# Reshaping a nanobody against a DsrE/DsrF/TusD family protein

The target was a DsrE/DsrF/TusD sulfur relay family protein from Undibacterium umbellatum, or possibly one domain of it. Its binding site combined acidic and aromatic helix residues with neighbouring strands and loops. The binder was a 119-residue nanobody. All structures and binding effects described here were computed rather than measured.

Target sequence: MNALFILNAAPYGSELTYNGLRLAAALAKRQHNHVRVYLMGDAVNTANAHQKQLANHANLLPLLQELMGDVSGQVAACGSCMDVRGLQAEDMLGGIHRGTLEELADWSEWADKFMVF

Starting nanobody: EVQLQESGGGLVQAGGSLRLSCAASGRTFSILAMGWFRQAPGKEREFVAEIWLRSGITYYADSVKGRFTISRDNAKNTVYLQMNSLKPEDTAVYYCAAIDRNYGSYAYWGQGTQVTVSS

The predicted pose of the binder on its target:
Amino acid sequence: MNALFILNAAPYGSELTYNGLRLAAALAKRQHNHVRVYLMGDAVNTANAHQKQLANHANLLPLLQELMGDVSGQVAACGSCMDVRGLQAEDMLGGIHRGTLEELADWSEWADKFMVF
Amino acid sequence: EVQLQESGGGLVQAGGSLRLSCAASGRTFSILAMGWFRQAPGKEREFVAEIWLRSGITYYADSVKGRFTISRDNAKNTVYLQMNSLKPEDTAVYYCAAIDRNYGSYAYWGQGTQVTVSS
Repeated sequence: MNALFILNAAPYGSELTYNGLRLAAALAKRQHNHVRVYLMGDAVNTANAHQKQLANHANLLPLLQELMGDVSGQVAACGSCMDVRGLQAEDMLGGIHRGTLEELADWSEWADKFMVF
Repeated sequence: EVQLQESGGGLVQAGGSLRLSCAASGRTFSILAMGWFRQAPGKEREFVAEIWLRSGITYYADSVKGRFTISRDNAKNTVYLQMNSLKPEDTAVYYCAAIDRNYGSYAYWGQGTQVTVSS
């Protein structure tokens, strides 16, 4: 199964991106499943490598790391969404790249199922 | 139903260049992306480069960025890997592979072509 996760929600103050990532990780562990994650809107903040971990807060970075396995480009962040938030490619967790709408269209044609959070 | 044939491998001195080709035949209309992987003796196969055929969007492994260029000729159902500034660590068997609409990952693989970079 080819699954595309489009995540919009902020990583903090909502469980939507957290639940999207943990479902993506669970699906990716099953044989014959292939998972891609596209971060849009406030969800691009999930991939900011400069975030500081606070005590008693969920850390979503391990879930992202799990999805980035040995195939680079399995997680992308919307480039215009990064721009409007002042994020550059250098600010992002390694293995997550600046994506475009054309790339999202490619991944949407690849997907058998896609889910928006 | 899709067959991939690599060509262009060989022996080259460090700093040199090679161009690999991969021709696809059969039911090629279902191919979404094509790419290159490589495997050195005793190592796991690793991703090198990928191109999405409709958009032309490309992806590269960090180890080859700036030195290798993947390109396509959709009319010939062929992708190319231009390898410049070759290093001994680029020595490997290079495999062409294709992502098919009906499968989630690289479903079709070529037989491979040897690239040897001497010092």

Numbering runs sequentially along each chain. Initially, the binder's CDR2 loop made most of the contacts, lying against the target's helical residues from Glu102 to Trp110, with CDR1 and CDR3 alongside. Each mutant was built from, and compared with, the best design so far, called the working design.

## Ile57Ser, Tyr59Thr and Ser105Phe

Under Ile57Ser, Tyr59Thr and Ser105Phe, predicted affinity moved sharply downward, and no reliable complex emerged. In CDR2, Ile57 had rested against target Glu102 and Glu103, and Tyr59 against His97 and Glu103. Shortening both probably removed packing, although added bulk at CDR3 position 105, near target His34, may also have mattered.

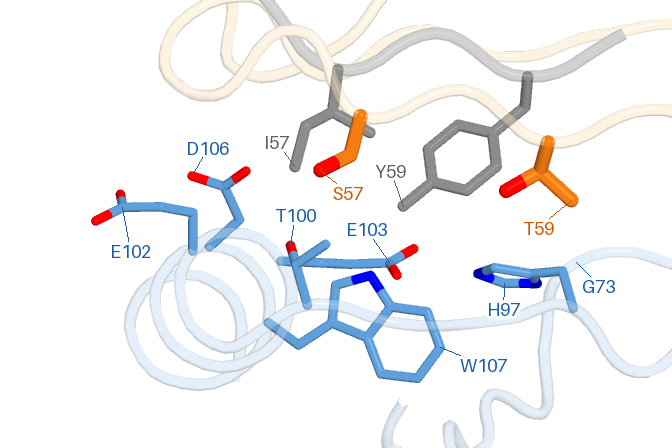
Tyr59Thr and Ile57Ser near target His97, Glu102 and Glu103, with old side chains gray, new ones orange and target residues blue. Each close-up shows one of several predicted models, with close polar atoms joined by dashes; some don't hold up in repeat predictions, and the text doesn't count them.

## Ser55Ala, Tyr103Thr and Ser105Gly

The Ser55Ala, Tyr103Thr and Ser105Gly mutant's engagement with the target likely faded greatly, leaving its placement uncertain. Alanine lacked the hydroxyl with which CDR2's Ser55 could hydrogen-bond to target Asp106. That was a plausible cost, since the two CDR3 residues had only grazed the target.

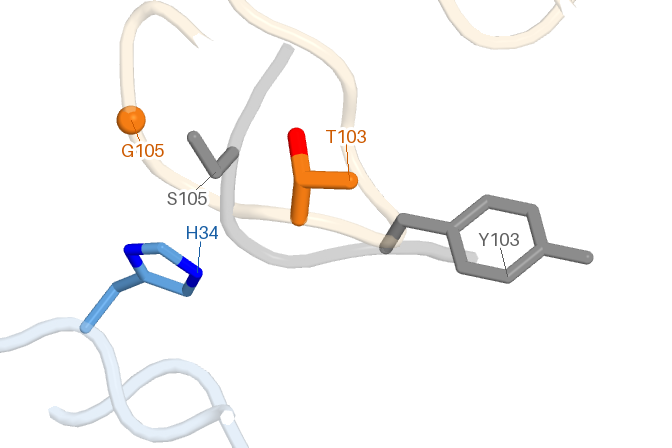
Tyr103Thr and Ser105Gly beside target His34.

## Tyr59Pro

With Tyr59Pro in this binder, predicted binding went far down, and no dependable pose remained. Tyrosine had supplied both packing and a hydrogen bond to target Glu103. Proline offered neither its reach nor its hydroxyl, and may also have distorted the backbone.

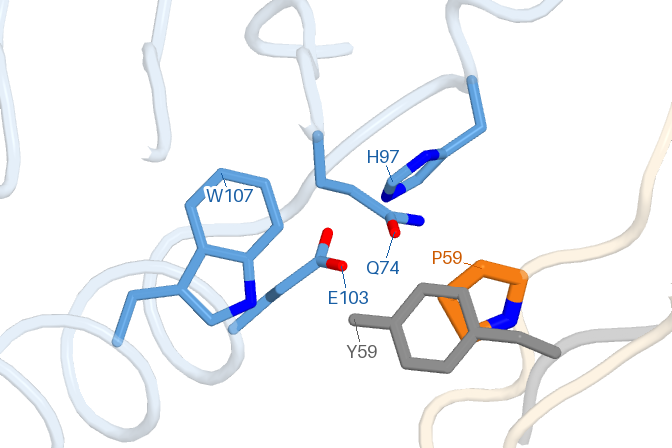
Tyr59Pro near target His97, Glu103 and Trp107.

## Arg101Gly and Gly104Ala

For Arg101Gly with Gly104Ala, the computed call was a steep drop, with no settled binding mode. In CDR3, Arg101 had only brushed the target, whereas Gly104's backbone had hydrogen-bonded to target Asn2 and Trp110. Even a methyl group might have crowded that close approach, though a new glycine could also have loosened the loop.

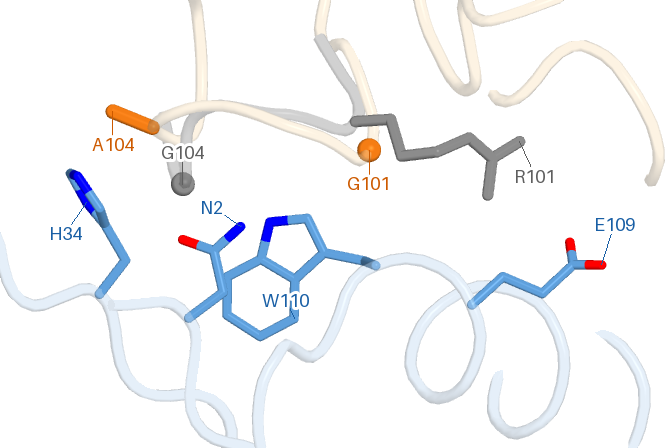
Gly104Ala and Arg101Gly near target Asn2, Glu109 and Trp110.

## Trp52Arg, Ser55Glu and Gly104Asn

Together, Trp52Arg, Ser55Glu and Gly104Asn hurt predicted binding badly, and the complex could not be modelled confidently. CDR2's Trp52 had nestled against target Arg36, Asp106, Trp107 and Trp110. Arginine replaced its broad ring with a positive charge near Arg36, glutamate risked repulsion from Asp106, and asparagine filled space that glycine had left open.

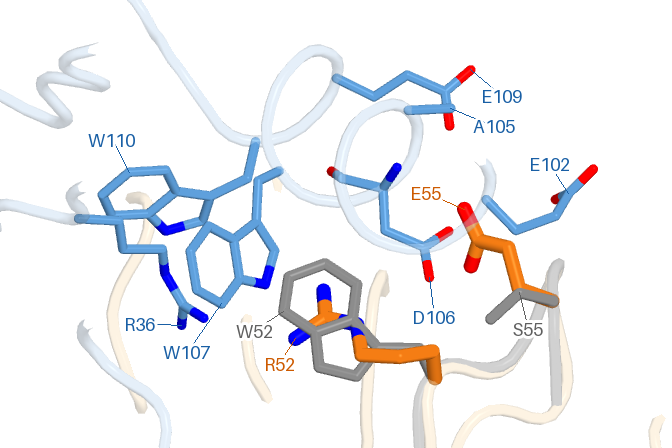
Trp52Arg and Ser55Glu, laid onto the earlier pose, near target Arg36, Asp106 and Trp110.

## Tyr59Trp and Gly104Tyr

After Tyr59Trp and Gly104Tyr, predicted affinity was much lower, with no trustworthy pose. Tryptophan kept a ring at position 59 but lost the hydroxyl suited to target Glu103. Tyrosine added considerable bulk where the binder's backbone had met target Asn2 and Trp110. Either could have been responsible.

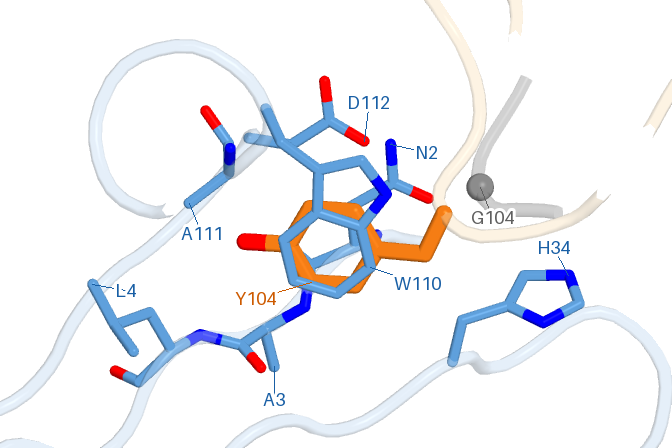
Gly104Tyr, laid onto the earlier pose, near target Asn2, Trp110 and Asp112.

## Tyr103Pro and Ser105Asn

Under Tyr103Pro and Ser105Asn, predicted affinity moved upward. Asn105 packed against and hydrogen-bonded to target His34, which serine had scarcely reached. Pro103, like the tyrosine before it, made little contact, but may have stiffened CDR3. Binder Arg54 also gained packing against target Glu109. The two mutations' contributions could not be separated, and both entered the working design.

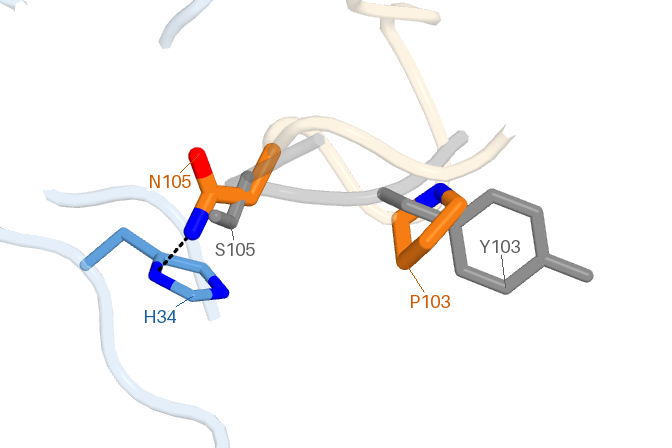
Ser105Asn and Tyr103Pro beside target His34.

## Trp52Leu, Pro103Trp and Gly104Thr

The Trp52Leu, Pro103Trp and Gly104Thr mutant's engagement likely weakened drastically, and its orientation was unresolved. Leucine lacked the flat face that had met target Arg36, Asp106 and Trp110. The other mutations enlarged CDR3 where Gly104's backbone had bonded to Trp110, so lost packing and crowding were both plausible.

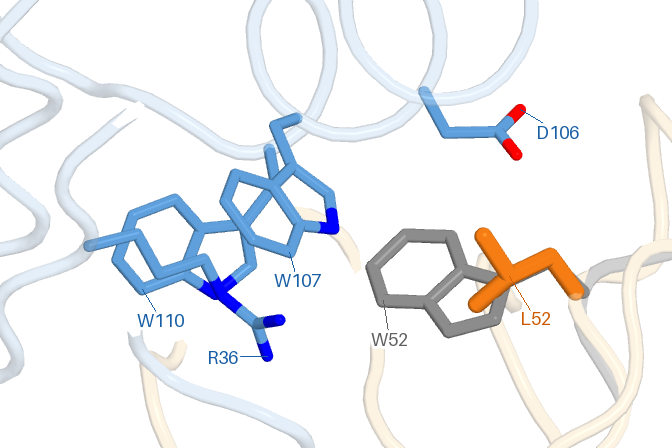
Trp52Leu, laid onto the earlier pose, among target Arg36, Asp106, Trp107 and Trp110.

## Ser55Ala, Arg101Ser and Gly104Arg

With Ser55Ala, Arg101Ser and Gly104Arg, modelled binding fell a long way, and no convincing complex appeared. All three replaced residues had made hydrogen bonds: Ser55 to target Asp106, Arg101 to Asn2 and the Glu109 backbone, and Gly104 to Trp110. The loss could not be assigned to any one.

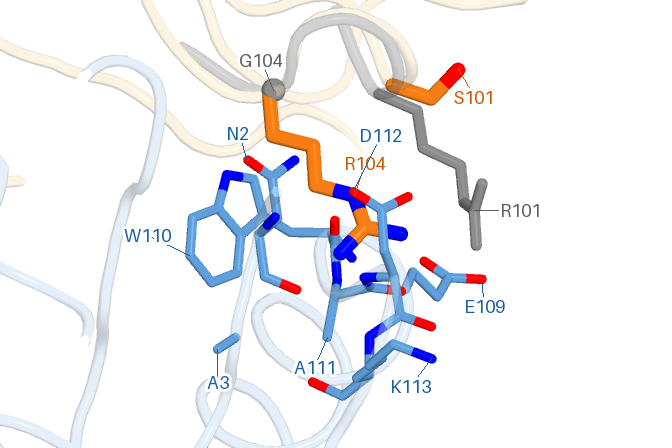
Gly104Arg and Arg101Ser, laid onto the earlier pose, near target Asn2, Glu109 and Trp110.

## Tyr59Gln

The computed call for Tyr59Gln was that binding was down. Glutamine kept a hydrogen bond to target Glu103 and added one to His97, but lost tyrosine's packing against Glu103. This single mutation suggested that an extra polar contact could not repay the loss of a rigid ring.

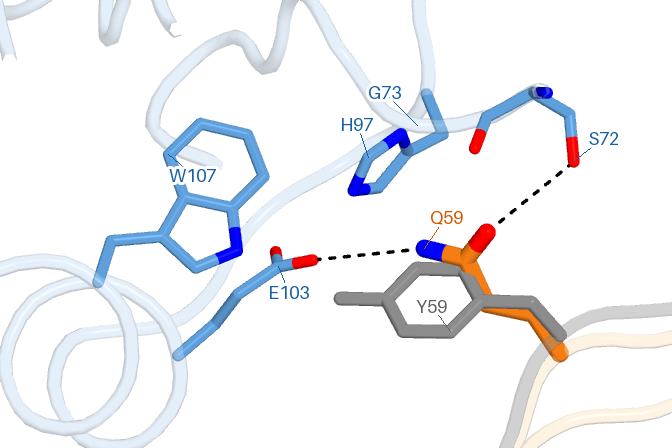
Tyr59Gln near target His97, Glu103 and Trp107.

## Trp52Leu and Gly104Val

The Trp52Leu and Gly104Val pair severely hurt predicted binding and yielded no credible pose. It removed the ring facing target Arg36 and Trp110 while adding a branched side chain at CDR3's backbone contact with Trp110. Because leucine again came with a Gly104 mutation, its own effect remained unknown.

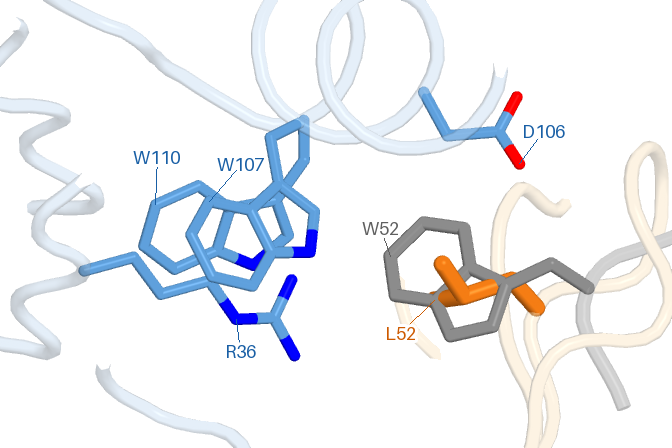
Trp52Leu among target Arg36, Asp106, Trp107 and Trp110.

## Trp52Phe

After Trp52Phe, predicted affinity was higher. Phenylalanine kept the packing against target Arg36, Asp106 and Trp110, and its smaller ring may have let the surfaces settle differently. Binder Glu50 gained a salt bridge to target Arg36, Tyr59 reached target Gly73, and Leu32 shifted from target Trp110 to Glu109. Although binder Arg54 and Ile57 lost some packing, Phe52 joined the working design.

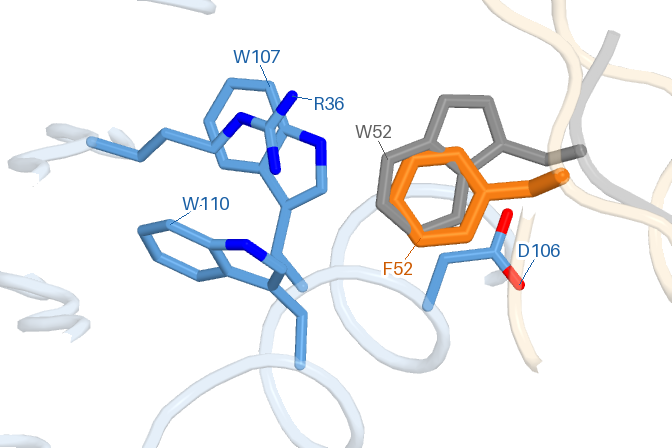
Trp52Phe among target Arg36, Asp106, Trp107 and Trp110.

## Ser55His, Ile57His and Pro103Arg

Under Ser55His, Ile57His and Pro103Arg, predicted affinity moved downward. His55 preserved serine's contacts, and His57 added packing on target Glu102 and a hydrogen bond to Asp106, but Arg103 found no stable partner. Elsewhere, some packing was gained, while binder Arg54 lost its salt bridge to target Glu109 and Ile99 left target Trp110. The contacts did not clearly explain the decline.

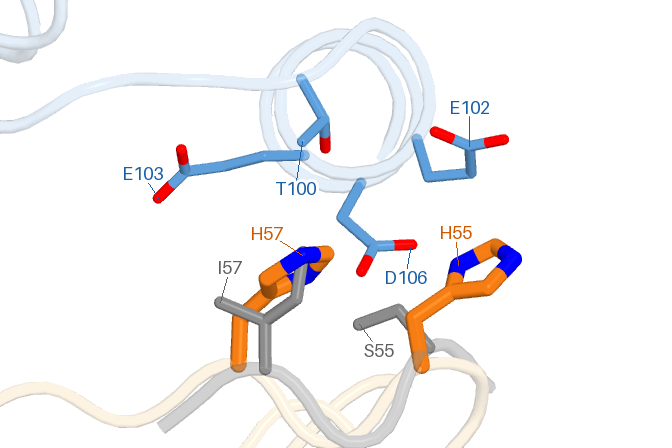
Ile57His and Ser55His near target Glu102, Glu103 and Asp106.

## Leu32Ile, Ile99Val and Asn105Gly

The Leu32Ile, Ile99Val and Asn105Gly mutant's engagement with the target likely intensified. Ile32 in CDR1 and Val99 in CDR3 kept their predecessors' packing on target Glu109 and Trp110, respectively. Asn105 had by then only skimmed target Asn2, whereas Gly105 made a backbone hydrogen bond to target Asp112.

Smaller side chains may have let CDR3 approach more closely. Binder Pro103 now packed on target Asp112, Phe52 on Trp107 and framework Phe37 on His34, although the Arg54 salt bridge was lost. All three mutations entered the working design, with none individually credited.

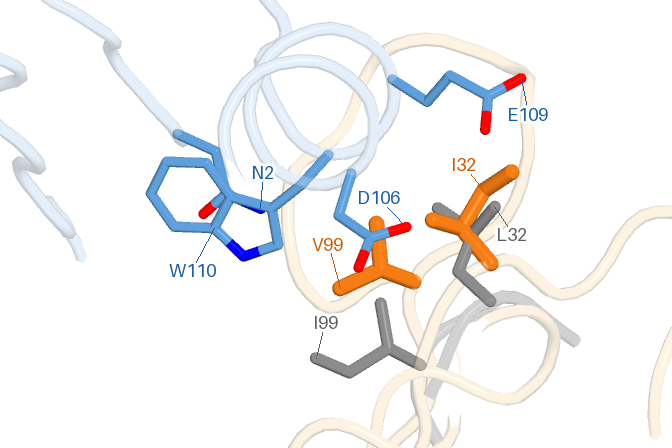
Leu32Ile and Ile99Val near target Glu109 and Trp110.

## Phe52Lys, Ser55Arg and Tyr106Gln

With Phe52Lys, Ser55Arg and Tyr106Gln, expected binding dropped steeply, and the binder had no well-defined position. Phe52 had contacted both of the site's tryptophans, while CDR3's Tyr106 had packed on target His34 and hydrogen-bonded to Trp110. Positive charges might seem suited to an acidic helix, but they apparently could not offset losing two rings and enlarging Ser55.

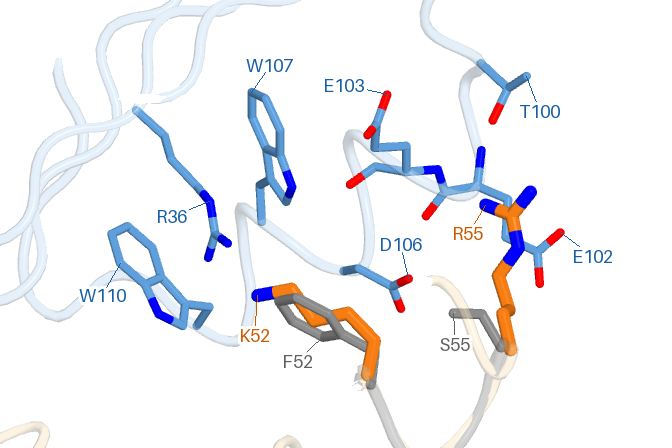
Phe52Lys and Ser55Arg, laid onto the earlier pose, near target Arg36, Asp106 and Trp107.

## Ser55Asp, Ile57Glu and Gly104Ser

For Ser55Asp, Ile57Glu and Gly104Ser, the prediction was a large loss, without a reliable pose. Ser55 and Ile57 had contacted target Glu102, Glu103 and Asp106, so the new acids probably met repulsion. Serine may also have disturbed Gly104's backbone bond, now made to target Asp112.

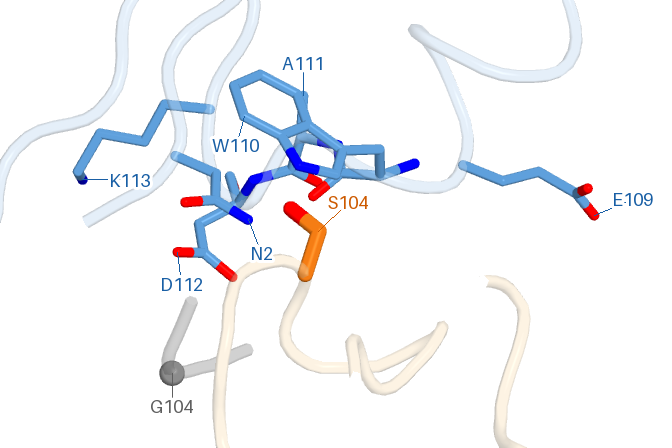
Gly104Ser, laid onto the earlier pose, near target Trp110 and Asp112.

## The final design and the target's preferences

The best design carried Leu32Ile, Trp52Phe, Ile99Val, Tyr103Pro and Ser105Gly, the last reached by way of asparagine. It was predicted to bind far better than the starting nanobody, with a confidently modelled interface.

Final nanobody: EVQLQESGGGLVQAGGSLRLSCAASGRTFSIIAMGWFRQAPGKEREFVAEIFLRSGITYYADSVKGRFTISRDNAKNTVYLQMNSLKPEDTAVYYCAAVDRNPGGYAYWGQGTQVTVSS

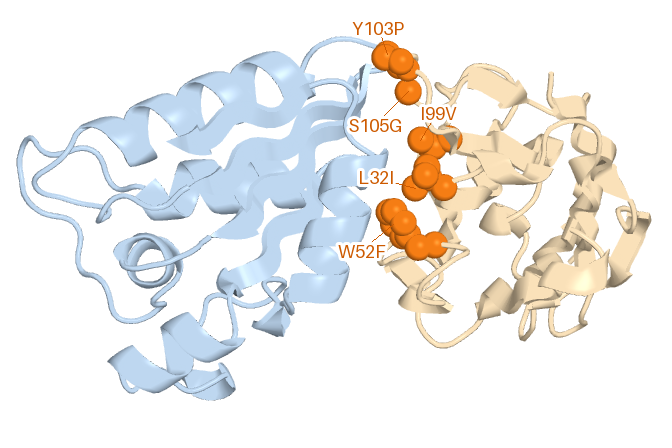
The final complex, with the target pale blue, the binder pale orange and side chains that differ from the start as orange spheres.

In CDR2, the predictions favored a compact aromatic at position 52, against target Arg36, Asp106, Trp107 and Trp110, with Glu50 pairing with Arg36. They also favored Tyr59, which finally packed on target Trp107 and hydrogen-bonded to it and Glu103. These preferences for phenylalanine and tyrosine rested on single mutations. Along the acidic helix, small, polar Ser55 and hydrophobic Ile57 were retained.

In CDR3, the favored arrangement was Pro103, Gly104 and Gly105 lying close to target Asp112, with the glycines bonding through their backbones, flanked by Val99 and Tyr106 at target Trp110. Ile32 in CDR1 met target Glu109, while framework Phe37, Arg45 and Phe47 contacted target His34, His32 and Val71, respectively.

The predictions argued against losing the ring at binder position 52 or 59, placing acids at 55 and 57, or adding any side chain at 104. Apart from position 59, those warnings came from combined mutations and were less certain, though every mutant that replaced Gly104 was predicted to fare far worse.